# Side-chain choices in a minibinder for an Acinetobacter winged-helix protein

The target is a winged helix-turn-helix domain-containing protein from Acinetobacter, possibly just one domain of it. The site is a mostly helical surface of aromatic and aliphatic side chains with polar residues around them. The 77-residue binder meets it with helices 1 and 3.

Target sequence: MDHSHIAAFQRFIAVIKAVANLPVATVKEVRNSAIPNLSCRQVQIYLKNLVETGYLRAVGNGSSEYRYYLTEQSKQLFNVTGEQS

Starting binder: MSEAERRELVRERGRMFLAIIKYQLKELGSEEGVRKVDALAERFERELKKVKAEEFDDVLGDFISQLMSVLDAARAQ

Computed backbone of the complex, before any changes:
């Protein structure tokens, strides 16, 4: 874990961006795209946080491989990140 | 994008991180932490309304750091 408080915020943003841009957003794909230096278990913590707070939606059916999608709330936030100056 | 639109997006980023930190404080059982971050959020909202676009990132960054400090203190308990 980086000592910077901003780094934690940036990792959450990177996870949302990865879900927005991946054809299929599984834990492994999100890790590889957003924060490859962390384990999949660590990435699951970020994803769970975002699901529980309403920024992502998780879909699965007993196969235990979840796919993640943006909620309406996050789609608005995604538009912002696409306009970086 | 207009200044008003950029202000709204900064506000939404702040709200996102607030929700994330509150979730973690609730998992820790830190009711005091939750009250502190709600108070910080009210100040963030007020301050963001007062500043010009060149200040938006600074206001957001200060808020993020304040939220992390509350979480760090709660974890130390």
């Amino acid at each position: 874990m980086d000592h910077s408080h901003i780094a934690a915020f940036q990792r959450f943003i990177a996870v949302i961006k990865a879900v927005a841009n991946l054809p299929v957003a599984t834990v492994k794909e999100v890790r590889n795209s957003a924060i490859p230096n962390l384990s999949c278990r660590q990435v699951q913590i970020y994803l769970k946080n975002l699901v529980e707070t309403g920024y992502l939606r998780a879909v699965g059916n007993g196969s235990s491989e979840y796919r993640y999608y943006l909620t309406e709330q996050s789609k608005q936030l995604f538009n912002v990140t696409g306009e970086q100056s | 994008m207009s200044e008003a639109e950029r202000r709204e997006l900064v506000r939404e980023r702040g709200r996102m991180f607030l929700a994330i930190i509150k979730y973690q404080l609730k998992e820790l059982g830190s009711e005091e932490g939750v009250r502190k971050v709600d108070a910080l959020a009210e100040r963030f909202e007020r301050e963001l309304k007062k500043v010009k676009a060149e200040e938006f990132d600074d206001v957001l960054g200060d808020f993020i750091s304040q939220l992390m400090s509350v979480l760090d203190a709660a974890r130390a308990q």

All structures here are predicted, and every binding outcome is computed from their interfaces rather than measured. Each mutant is made from the best design so far, the current lead, and compared with it. Changes always refer to the binder, and target residues are labelled as such.

## The centre of the interface

L9R+F17L is predicted to destabilize the complex severely. In the starting binder, L9 has no steady partner, while F17, also on helix 1, rests against target F9 and F12. The mutant cannot be placed reliably on the target. Losing the aromatic ring is the likelier cause, though the two changes are not separated.

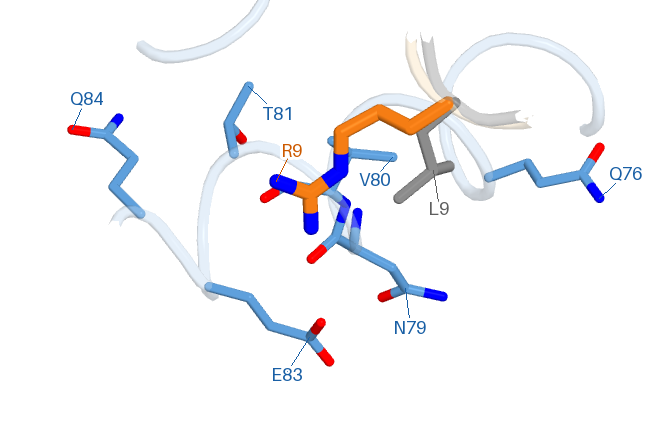
L9R overlaid on the earlier pose near target Q76, V80 and E83, with the old side chain gray, the new one orange and target residues blue. The close-ups each come from a single predicted structure, whose polar contacts are dashed; the text follows the consensus of the predictions, so the two can differ.

F17Q+D72L also gives a large predicted loss. Glutamine puts a polar amide where the binder's ring meets target F9 and F12, and leucine cannot make the hydrogen bond from binder D72 to target H5. No dependable binding arrangement emerges, and either change could contribute.

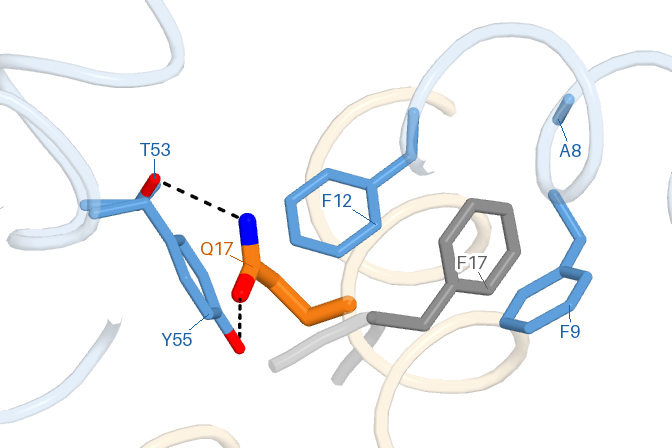
F17Q with target A8, F9 and F12.

G61A, on helix 3, is predicted to improve binding and becomes the current lead. Glycine and alanine both only graze target I6, and binder M16 loses its contact with target I16, so the contacts do not explain the gain. Alanine may simply steady the helix better than flexible glycine.

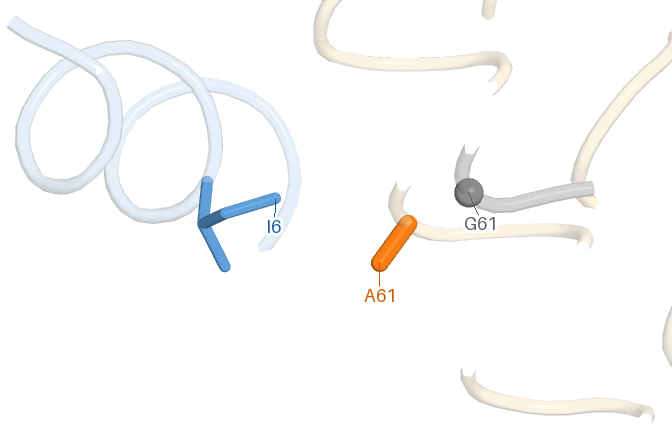
G61A beside target I6.

M16F+F17H is predicted to impair binding badly. In the current lead, M16 lies among target F9, I13, Y55 and L77, and its backbone hydrogen-bonds to that tyrosine. The mutant has no trustworthy placement. A rigid ring may fit poorly where methionine can bend, and histidine is a more polar partner for target F9 and F12.

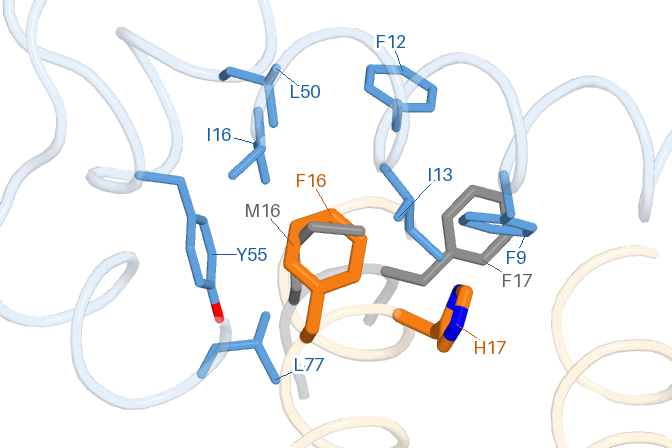
M16F+F17H among target F9, F12, I13, Y55 and L77.

## The start of helix 1 and the face of helix 3

E5P comes out as a predicted loss. It removes a negative charge close to target E83, which ought to help, and the proline makes no lasting contact. Proline lacks a backbone amide hydrogen and restricts the chain, so disturbance of helix 1 may outweigh any relief from repulsion.

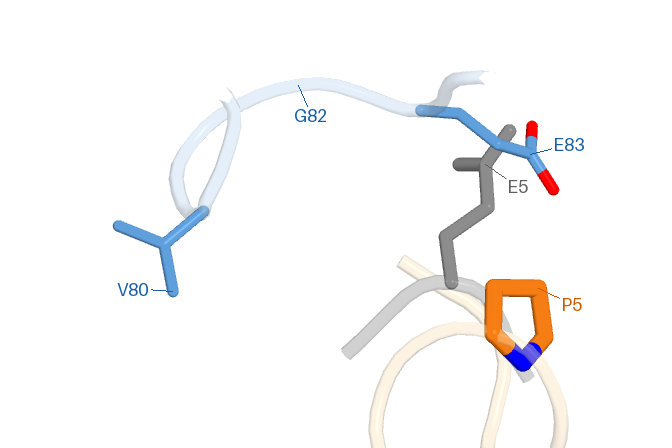
E5P near target V80, G82 and E83.

L60M+I64W is predicted to destabilize the complex. Binder position 60 loses its contact with target F9. The tryptophan keeps that partner, trades target I6 for H5 and A8, and hydrogen-bonds to the backbone of target H5.

Helix 1 also changes partners: binder M16 moves from target F9 and I13 to I16 and F78, and binder F17 from target F12 to I13. The tryptophan's new contacts may come at the cost of better-fitting ones in the centre.

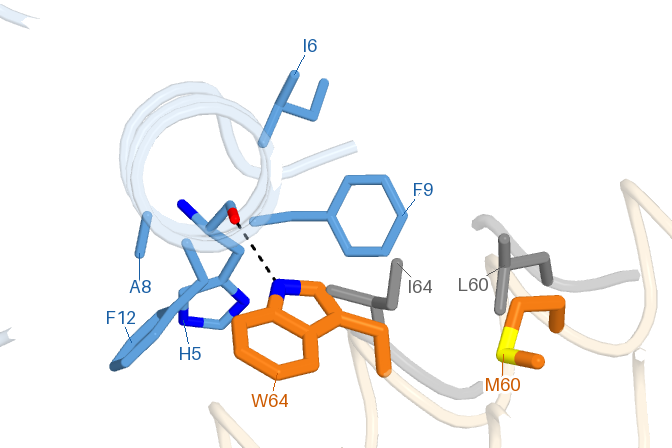
L60M+I64W with target H5, I6, A8, F9 and F12.

## Along helix 1

With R13F+D72Q, the predicted loss is large. Binder R13 lies against target F9, I13 and L77 and hydrogen-bonds to the backbone of that leucine, despite the like charge of target K17 nearby. Phenylalanine's side chain cannot make this bond, while D72Q alters the partner of target H5. The mutant's position is too uncertain to assign blame.

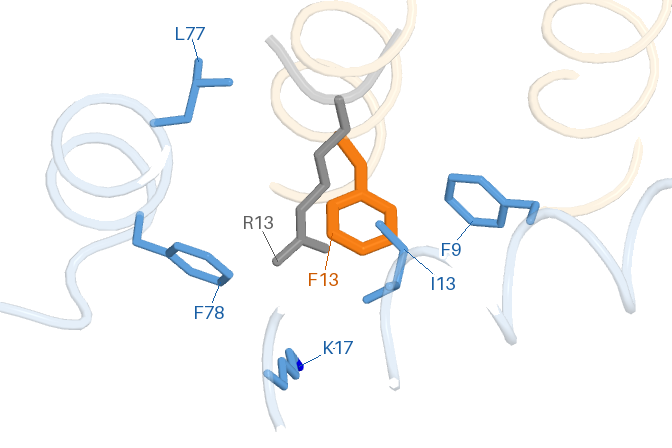
R13F with target F9, I13, K17 and L77.

R13E+I64L is predicted to impair binding sharply. A negative charge near target K17 looks attractive, but the glutamate retains only the contact with target I13 and loses the backbone hydrogen bond. Leucine at 64 keeps target F9 but not I6. Binder L9 also leaves target L77, and binder M16 trades target I13 for I16. Arginine's reach and hydrogen bonding may matter more than the nearby repulsion.

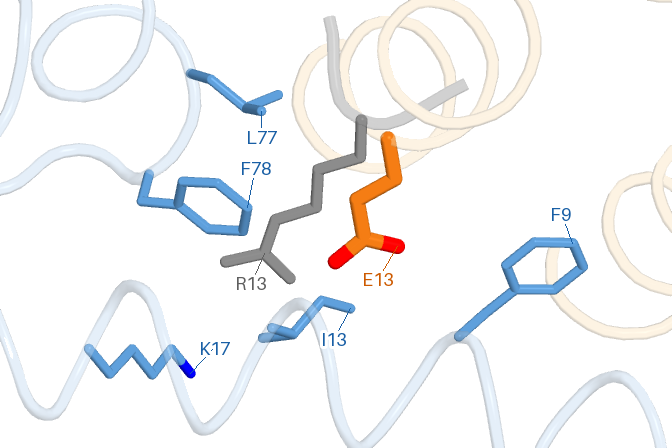
R13E near target I13, K17 and L77.

I20Y alone is predicted to destabilize the complex greatly. Binder I20 sits against target F12, and with tyrosine there is no convincing bound arrangement. The space probably suits a compact hydrophobic side chain better than a long ring with a polar tip.

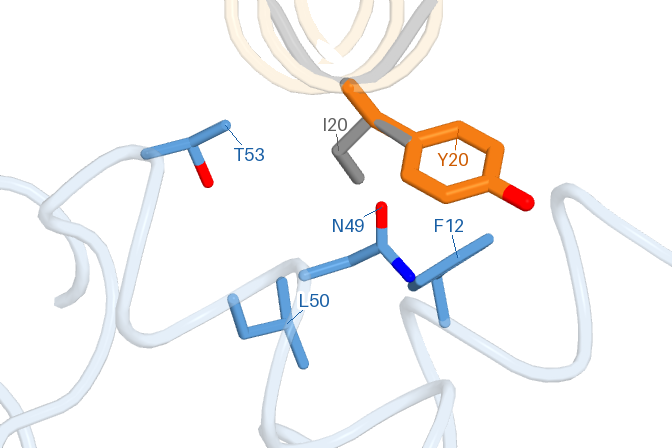
I20Y overlaid on the earlier pose, with target F12, N49, L50 and T53.

M16Y is another large predicted loss. Methionine fits among target F9, I13, Y55 and L77, whereas the tyrosine mutant cannot be docked with confidence. Binder F17 is intact here, so changing position 16 is enough to do the damage. Together with the mutant containing M16F, this suggests the site has little tolerance for rigid aromatic bulk.

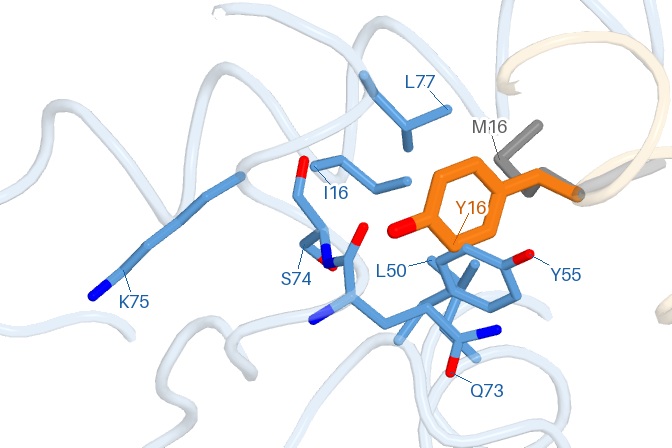
M16Y overlaid on the earlier pose, with target I16, L50, Y55 and L77.

L9A+R13V is predicted to impair binding heavily. In the current lead, L9 reaches target L77, F78 and V80, of which alanine keeps only V80. Valine at 13 merely brushes target L77 and T81, without arginine's hydrogen bond. Binder M16 also loses target F9 and I13, and binder I64 loses target I6. Shortening both side chains seems to loosen the interface well beyond their own positions.

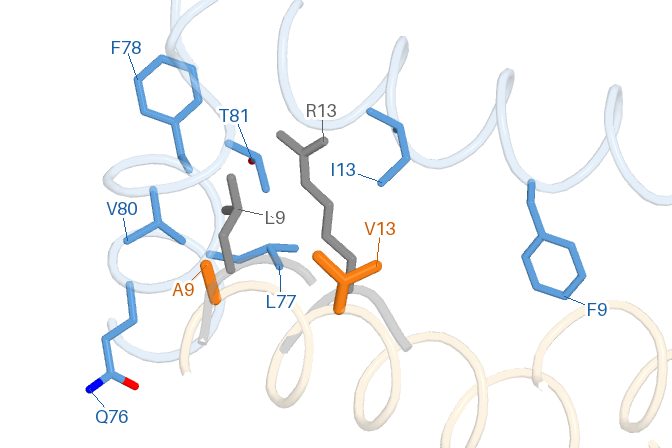
L9A+R13V with target F9, I13, L77, F78 and V80.

A large predicted loss follows from E12D+I20S. Binder E12 contacts target Q76 and binder I20 contacts target F12, but the mutant has no reliable placement. Serine would leave the target's ring without its hydrophobic neighbour. That fits a need for a medium-sized nonpolar residue at 20, although aspartate, a poorer helix former than glutamate, may add to the cost.

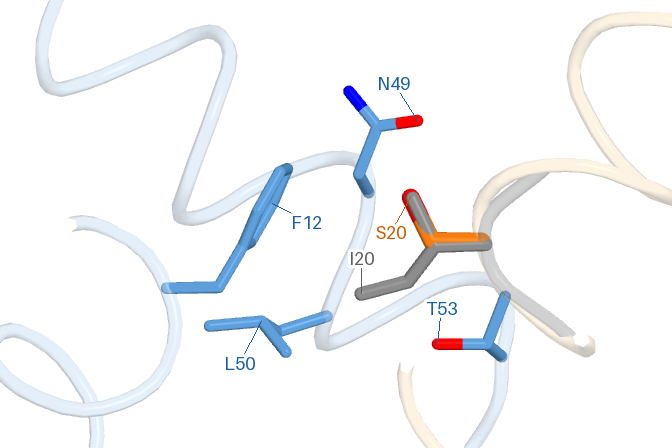
I20S overlaid on the earlier pose near target F12, N49 and L50.

## The rim and the patch around target F9

E5Q+S69T is predicted to stabilize the complex, and both changes join G61A in the current lead. Glutamine has no steady partner but removes the like charge near target E83. Threonine, like serine, only skims target H5. Binder R13 meanwhile leaves target L77 and hydrogen-bonds to the backbone of target V80.

One plausible reading is that glutamine relieves repulsion without proline's cost to the helix. S69T comes with it, though, so neither change can take sole credit.

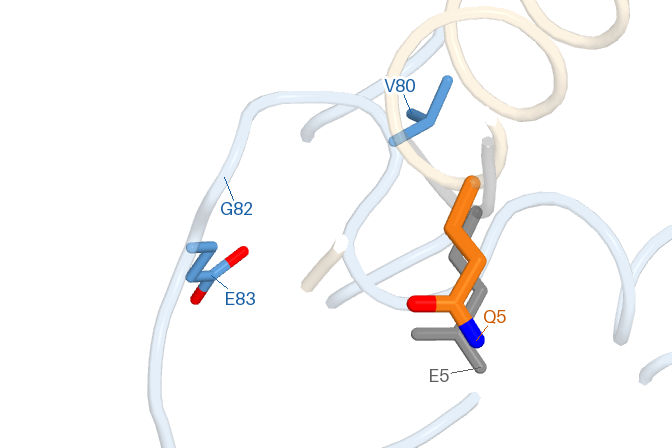
E5Q near target V80, G82 and E83.

V10M+L60R leaves predicted binding about the same and is not carried forward. Position 10 has no consistent target contact either way, and arginine at 60 still meets target F9, presumably through its hydrocarbon stem. Other contacts shuffle: binder E12 gains target L77, binder F17 gains target A8, binder M16 trades target L77 for F78, and binder R13 loses target F9.

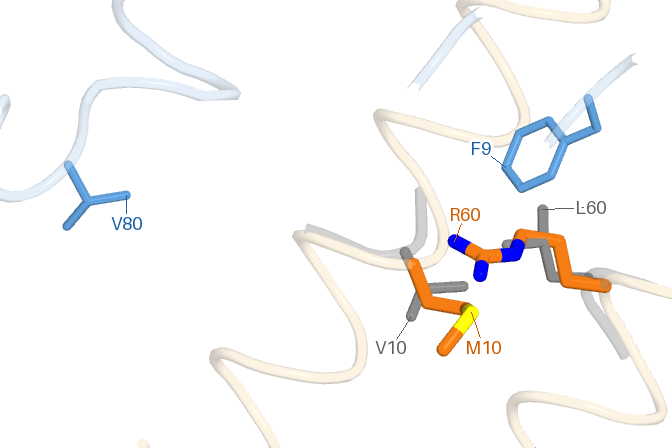
V10M+L60R with target F9 and V80.

R13Q by itself brings a large predicted loss. Arginine contacts target F9, I13 and V80 and hydrogen-bonds to the valine's backbone. Glutamine touches only target L77, and a new contact between binder M16 and target I16 does not compensate. This isolates position 13 and suggests that it needs both arginine's length and its hydrogen-bonding tip, a combination that phenylalanine, glutamate and valine also lack.

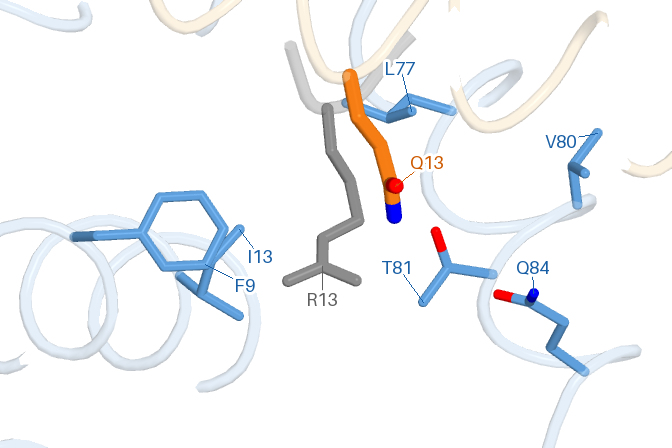
R13Q with target F9, I13, L77 and V80.

F17N+I64R is predicted to destabilize the complex drastically. Binder F17 and I64 converge on target F9 from different helices, also touching target F12 and I6 respectively. With both replaced, no credible complex is modelled. A polar amide and a charge are probably poor cover for this hydrophobic patch.

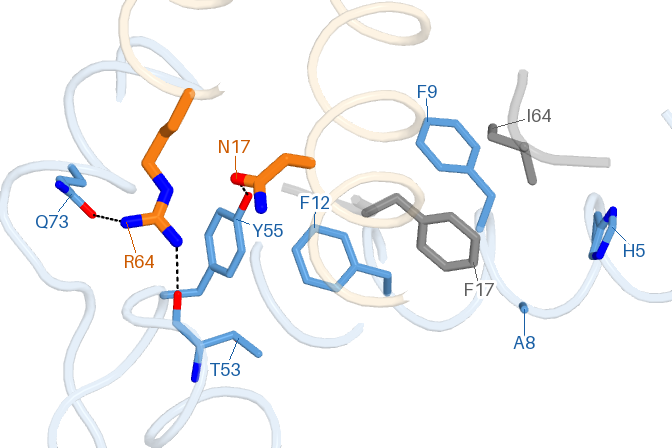
F17N+I64R with target H5, A8, F9 and F12.

## The target's N-terminus and first helix

E12A+S65D is a predicted gain, and this mutant becomes the current lead. Binder S65 hydrogen-bonds to target D2. The aspartate instead rests against target M1 and hydrogen-bonds to target H5 and the backbone of target D2. At position 12, a glutamate that by now only grazes target Q76 and L77 gives way to an alanine seated against target Q76. Binder R13 also regains target L77.

A carboxylate is a good acceptor for backbone amides and histidine, and alanine favors a helix and allows close approach. Either change, or both, could account for the result.

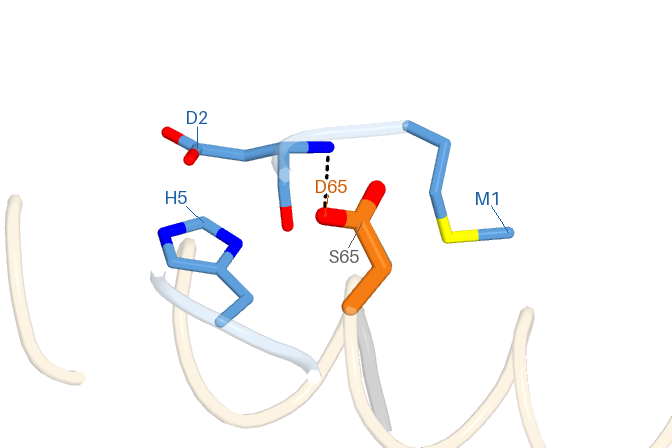
S65D with target M1, D2 and H5.

F17K is predicted to impair binding severely. It replaces the ring against target F9 and F12 with a flexible, charged chain, and the binder's placement becomes uncertain. As a lone change, it supports the inference that losing binder F17 contributes to the earlier double mutants' results.

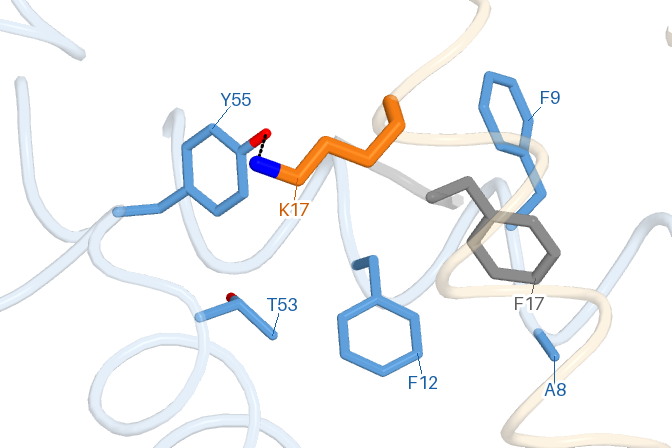
F17K with target A8, F9 and F12.

For F17I+D65A, the predicted loss is again large. Isoleucine keeps target F9 but loses F12, and alanine gives up the contacts with target M1, D2 and H5. Binder R13 also moves away from target I13 and K17, and binder I64 from target I6. Hydrophobicity alone may not suffice at 17, but the lost hydrogen bonds at 65 could share the blame.

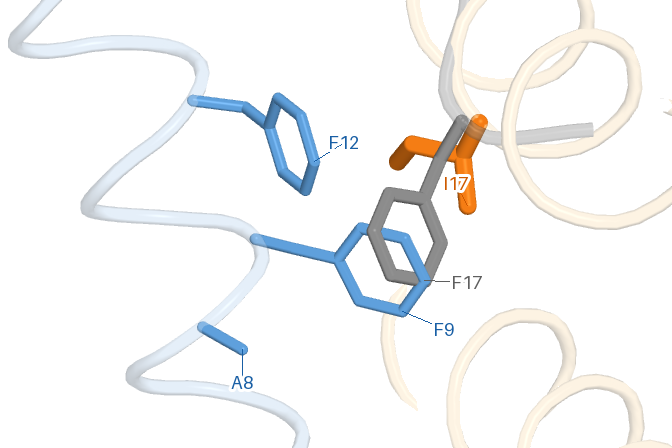
F17I beside target A8, F9 and F12.

## The whole interface

The best design overall is E5Q+E12A+G61A+S65D+S69T, a large predicted gain over the start.

Final sequence: MSEAQRRELVRARGRMFLAIIKYQLKELGSEEGVRKVDALAERFERELKKVKAEEFDDVLADFIDQLMTVLDAARAQ

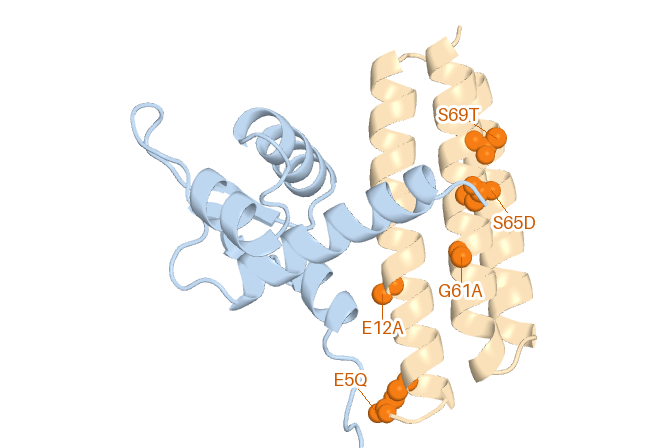
The final complex, with the target pale blue, the binder pale orange and side chains that differ from the start as orange spheres.

The predictions favor a closely fitted helix 1. On the binder, that means arginine at 13 to lie along target F9 and I13 and reach the target backbone, flexible methionine at 16 beside target Y55 and L77, phenylalanine at 17 against target F9 and F12, and compact isoleucine at 20. Binder L9 and I64 extend this hydrophobic surface and binder D72 bonds to target H5, though each is changed only alongside another position. Binder A19, Y23 and M68 also make contact but remain untested.

The predicted gains come around that centre: alanine at 61, neutral glutamine at 5 together with threonine at 69, and small alanine at 12 together with a hydrogen-bonding aspartate at 65. The predictions disfavor replacing binder R13 or F17, putting aromatic rings at 16 or 20, and introducing proline early in helix 1. Paired changes also argue for caution with serine at 20 and with bulky or charged residues at 64.